Engineer: The target is a zinc ribbon domain-containing protein from a Clostridiaceae bacterium: MSQKYILSCNQCNYSSEFKIGKSSNQEAWIEKLKVQIRENRFGEETRLFLENHPDVKINAFWAVYTCPSCGRIRQRVRMRMESAEKSFAYRNYCDDCGARMAQVSDIMHVHCPSCKQPLIVETF

The starting binder is a nanobody: QVQLVESGGGSVQPGESLRLSCQASGRLSDFIIVAWYRQAPGKQRELVARIAKNGSTEYGDSAWGRFTISRDNTRNTVYLQMTSLNVEDTAVYYCNGLFIAYGSDPNIKDYWGRGTQVTVSS

Modelled complex:
Amino acid sequence: MSQKYILSCNQCNYSSEFKIGKSSNQEAWIEKLKVQIRENRFGEETRLFLENHPDVKINAFWAVYTCPSCGRIRQRVRMRMESAEKSFAYRNYCDDCGARMAQVSDIMHVHCPSCKQPLIVETF
Amino acid sequence: QVQLVESGGGSVQPGESLRLSCQASGRLSDFIIVAWYRQAPGKQRELVARIAKNGSTEYGDSAWGRFTISRDNTRNTVYLQMTSLNVEDTAVYYCNGLFIAYGSDPNIKDYWGRGTQVTVSS
């Protein structure tokens, strides 16, 4: 199950909602992800890994990522694929600048992308 | 609609250098990431190098400090400078451009060039 968070800045107009965690129907979501991977929606490296390792087990959940270059905050899929021989960790890139994004480990310590002040976190 | 055209491939001897070029038909700055991949006969396509719009770079294991990716937005071109070439570098080299749509679901759009052959032989 996923949890919703609202992150807001008390210094500017920034406010956004994010969800973290697994789908309520995780098996169906994993099958949707496989279709998207085959359609190259997660990039060529991801598609090739799935194509070449039919025994993969996929562990995926929604997560919050930040861009270390421009400060953007995004909800993205954290996805790992495991086969008997190899593992693959999907890399999330910033849609504004292309930098590799970092997963937020502590949602309570995220900074506003505009003013750089700590964000207020509410859960619902 | 957007096309990527590779050039600069050819035959060289071991130890020599080549510079590959990838020119975009649209604006190069519209791609969030541009990458070089290669595929040798009988092998899977593999990442060689990647350059992001912000200039950051990543290299695949095959590059091993010998290759440099760079971006020249004024010439609308991404380069792969290859040095100390050896026979294992023989492959077709492909340029790949990525768009990443903003949103909750990933929406990556890939564009591929036709490739340029690099052959390293004595």

How does it sit?

Analyst: All structures and binding outcomes here are computed predictions, not measurements. Numbering is sequential along each chain, and residues are the binder's unless marked as the target's.

Framework residues meet the helix bearing target E44 and E45. In CDR2, R50 forms a salt bridge with target E45, while K53 and N54 bond to the backbone of target C97. I33, R50, E58 and I100 surround target Y93, and CDR3 reaches across target N40 to F42.

Engineer: Y102 rests on target R74, and D110 hydrogen-bonds to target N40 near target E44. Does Y102P with D110E damage the interface?

Analyst: No, it likely benefits binding, making this mutant the current lead. P102 has no stable contact, but E110 meets target G43 and bonds to the backbone of target E44. Glutamate's extra reach may outweigh the nearby like charge, though either swap could be responsible.

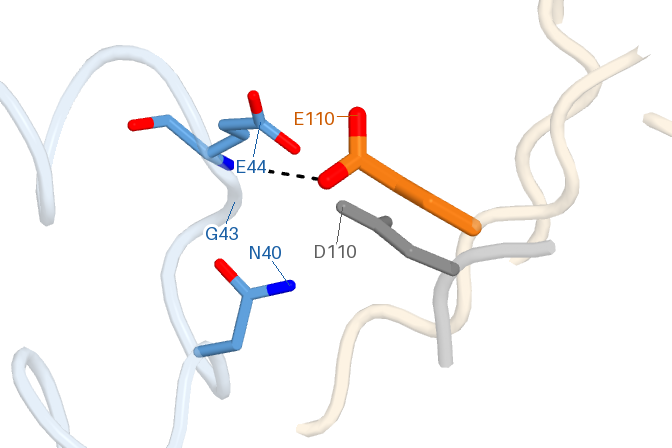
D110E beside target N40, G43 and E44, with the old side chain gray, the new one orange and target residues blue. Each close-up shows one of several predicted models, with close polar atoms joined by dashes; the text counts only contacts that most of the models share.

Engineer: A52 lies against target G98, and P106 against target F42. Would A52H with P106D tighten or loosen the grip?

Analyst: Loosen it greatly, by prediction. No reliable binding arrangement emerges. Histidine may crowd the target loop, and aspartate seems a poor partner for an aromatic ring.

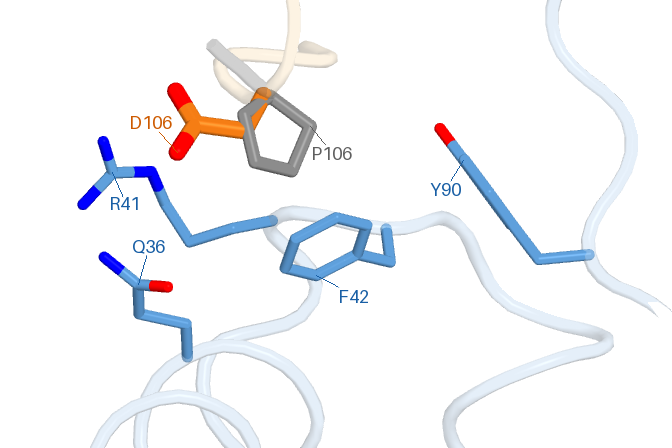
P106D with target Q36, R41, F42 and Y90.

Engineer: I33 contacts target Y93, and E110 holds target G43 and E44. What is the expected affinity change for I33E with E110D?

Analyst: A large decrease, with no dependable placement. The starting design accommodates D110, so suspicion falls more on putting a charge at the hydrophobic I33 contact.

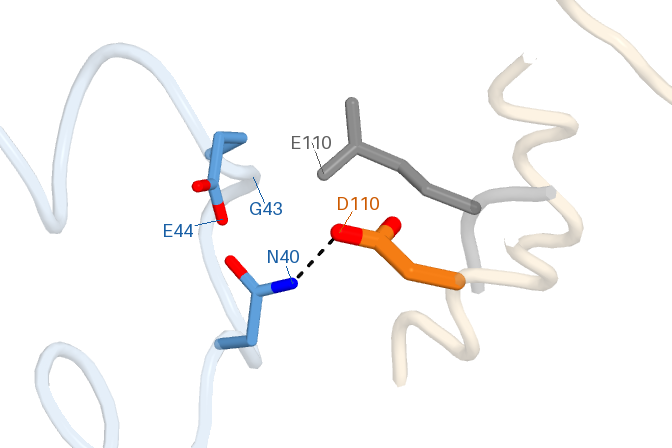
E110D with target N40, G43 and E44.

Engineer: N54 pairs backbones with target C97, while E58 salt-bridges target R91 and hydrogen-bonds to target Y93. Is binding lost with N54H and E58I?

Analyst: Yes, predicted binding declines sharply, and the binder's position becomes uncertain. Isoleucine cannot supply either polar interaction of E58, and histidine may fit poorly.

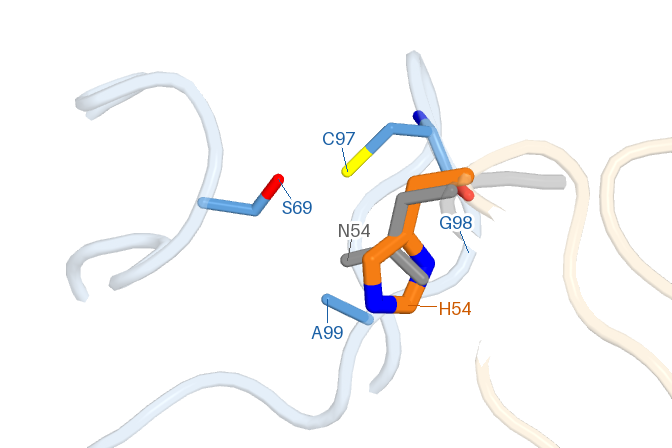
N54H with target S69 and C97 to A99.

Engineer: I33D and N54S alter the contacts with target Y93 and C97, respectively. Do they bring stronger binding than the current lead's?

Analyst: No, modelled binding weakens severely. There is no trustworthy complex to inspect, but the cost of burying an acid at 33 is again a plausible cause.

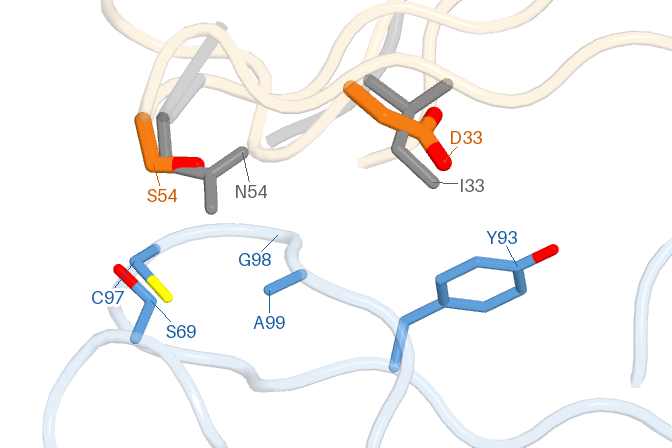
N54S and I33D with target S69, Y93 and C97 to A99.

Engineer: I33 sits on target Y93, D105 grazes target W62 and Q75, and N107 brushes target R41. Do I33F, D105E and N107D weaken binding?

Analyst: Yes, a steep drop is predicted. F33 contacts target Y93 and G98, E105 meets target W62, and D107 salt-bridges target R41. However, R45 loses its salt bridge to target E44, and K53 and E58 lose hydrogen bonds to target C97 and Y93. The larger ring may push the binder out of register.

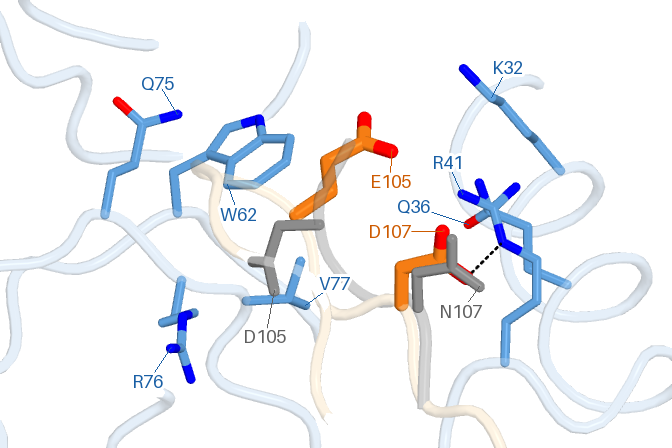
D105E and N107D with target R41, W62 and Q75.

Engineer: I100 touches target Y93 and D95, S104 has no regular partner, and D105 skims target W62 and Q75. Do I100V, S104F and D105I damage the interface?

Analyst: Yes, binding likely suffers. F104 and I105 add packing around target W62, and P106 gains target Y90, but V100 no longer reaches target Y93. That contact may matter more than the additions.

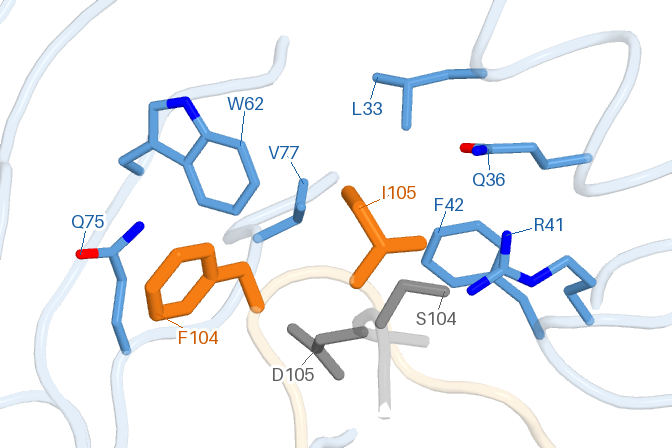
D105I and S104F with target Q36, F42, W62 and Q75.

Engineer: I32 leans on target D95 and G98, and A52 also meets target G98. Would I32V with A52G tighten or loosen the grip?

Analyst: Tighten it, the prediction says, and this becomes the current lead. Both smaller residues only skim the target loop, while I33 gains target G98, E58 salt-bridges target R100, and S104 meets target Q75. Removing bulk may let the neighbours settle closer.

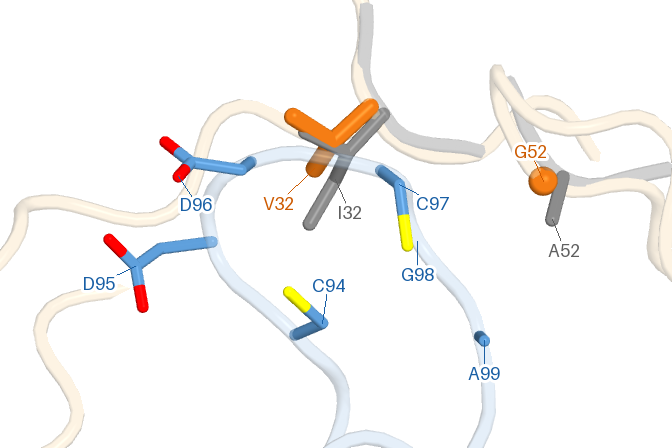
I32V and A52G along target C94 to A99.

Engineer: L98 has no lasting target contact, S104 rests on target Q75, and N107 grazes target R41. What affinity change is expected for L98M, S104G and N107D?

Analyst: An increase, so all three carry forward. None of the new residues makes firm contact, but V32 now packs against target D96 and the P102 backbone bonds to target R74. Glycine may help CDR3 adjust, although no swap is isolated.

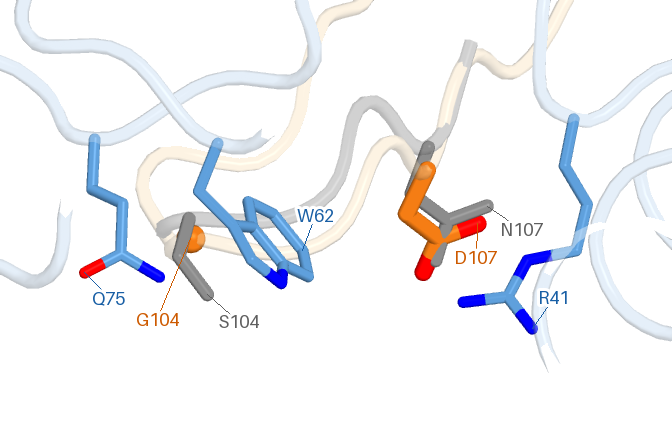
S104G and N107D with target R41, W62 and Q75.

Engineer: N54 contacts target C97 and A99, and D107 brushes target R41. Is binding lost with N54D and D107R?

Analyst: No, it is predicted to be roughly preserved, and the current lead stays. D54 keeps those contacts and adds target S69, R107 remains peripheral, and P102 loses its bond to target R74. Aspartate's resemblance to asparagine probably helps it fit.

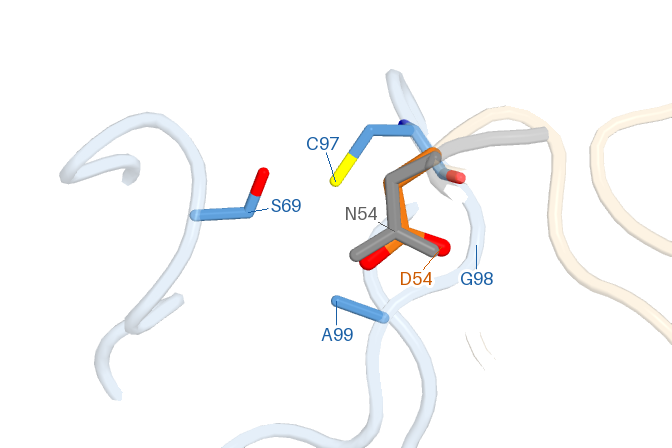
N54D with target S69 and C97 to A99.

Engineer: P102 bonds to target R74, G103 skims target Q75 and R76, and I108 lies along target R41 to G43. Do P102D, G103S and I108K improve on the current lead?

Analyst: No, computed binding weakens. D102 salt-bridges target R74 but sits near target D95, and S103 finds no steady partner. K108 keeps its backbone bond but trades packing against target R41 and G43 for target Y90, while E110 loses packing against target E44. Repulsion and poorer loop packing may outweigh the new bridge.

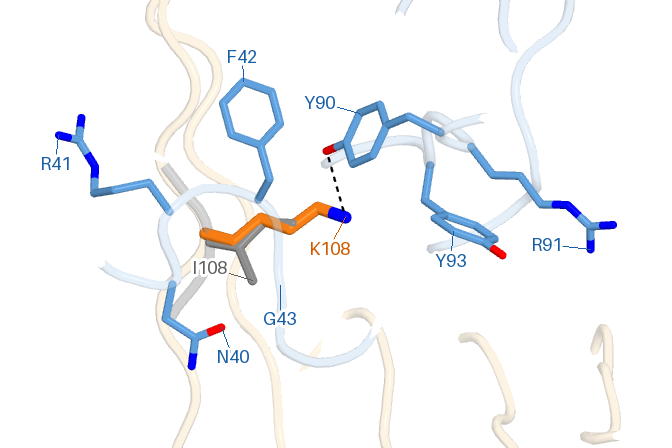
I108K with target R41, F42, G43 and Y90.

Engineer: I33 touches target Y93 and G98, while R50 salt-bridges target E45 and hydrogen-bonds to target Y93. Does I33T with R50K weaken binding?

Analyst: Yes, drastically in the prediction. T33 keeps only target G98, and K50 merely rests on target Y93. W112 gains a hydrogen bond, but V32, Y37 and Q44 lose contacts. Lysine retains the charge yet lacks arginine's branched bonding group, which may be needed to link the target's helix and loop. The smaller, polar T33 could also contribute.

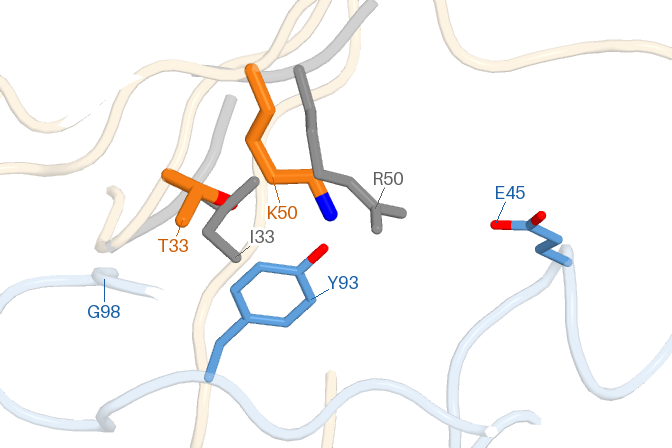
R50K and I33T with target E45, Y93 and G98.

Engineer: N54 holds target C97 and A99, and D107 hardly reaches target R41. Does N54H with D107L damage the interface?

Analyst: Yes, binding likely suffers. L107 packs against target R41, but H54 loses target A99 and the backbone bond to target C97. P102 and E110 also shed contacts. The ring may be too bulky for close backbone pairing.

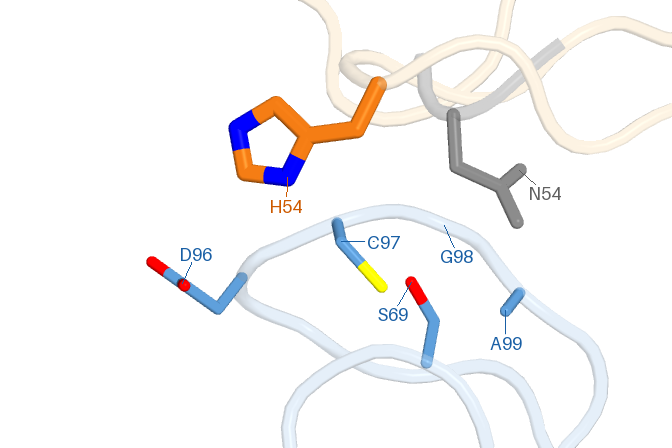
N54H with target S69 and D96 to A99.

Engineer: G52 lightly touches target C97 and G98, G103 target Q75 and R76, and D107 target R41. Would G52T, G103A and D107N tighten or loosen the grip?

Analyst: Loosen it, as modelled. T52 presses on target G98, while A103 and N107 offer little contact. Y37 loses its packing against target E45, as do R50 and E58 against target Y93. Bulk at 52 may wedge the surfaces apart, consistent with the histidine and glycine mutants.

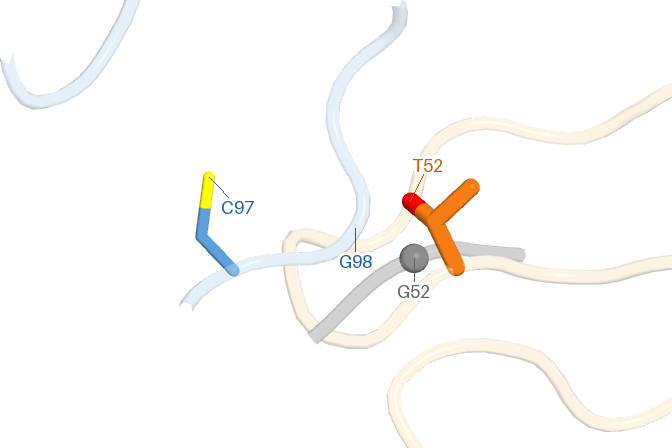
G52T with target C97 and G98.

Engineer: V32 meets target D95 and D96, E58 engages target R91, Y93 and R100, and E110 holds target N40, G43 and E44. What affinity change is expected for V32Q, E58S and E110S?

Analyst: A decrease. Q32 bonds to the backbone of target D95, but S58 has no stable partner and S110 only grazes target N40. Y37, P102 and I108 lose contacts too. Serine is probably too short to replace these glutamates, and it cannot form the salt bridges at 58.

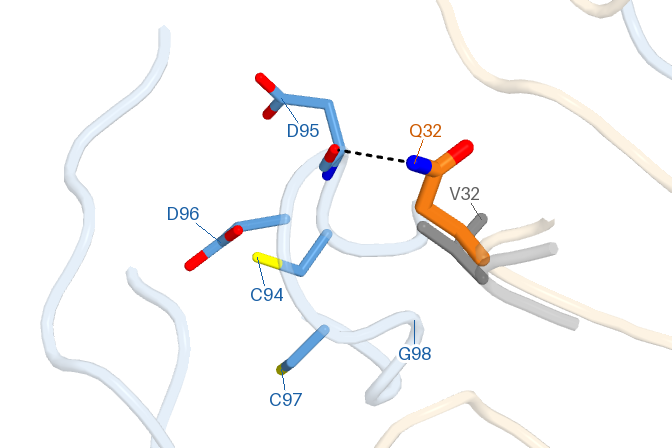
V32Q along target C94 to G98.

Engineer: Which design comes out best overall?

Analyst: The mutant carrying I32V, A52G, L98M, Y102P, S104G, N107D and D110E: QVQLVESGGGSVQPGESLRLSCQASGRLSDFVIVAWYRQAPGKQRELVARIGKNGSTEYGDSAWGRFTISRDNTRNTVYLQMTSLNVEDTAVYYCNGMFIAPGGDPDIKEYWGRGTQVTVSS

Its predicted binding is far better than the starting design's, with moderate confidence in the interface.

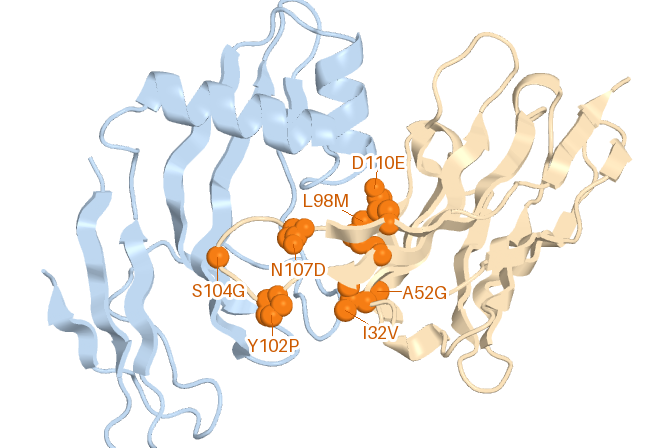
The final complex, with the target pale blue, the binder pale orange and side chains that differ from the start as orange spheres.

Engineer: What does this target want from a binder?

Analyst: The swaps come in groups, so individual preferences are inferences. Around target Y93, the predictions favor isoleucines at 33 and 100, arginine at 50 to reach target E45, and glutamate at 58 for target R91 and R100. Along target D95 to A99, they favor compact residues: valine at 32, glycine at 52, and asparagine or aspartate at 54, with 53 and 54 free to pair backbones with target C97.

Across target N40 to E45, they favor nonpolar P106 and I108, a long acid at 110, and framework packing from Y37, L47 and W112. Position 107 appears tolerant of either charge. They argue against acids or size changes at 33, bulk at 52 or 54, shortening the glutamates, and gaining peripheral contacts at the expense of those around target Y93.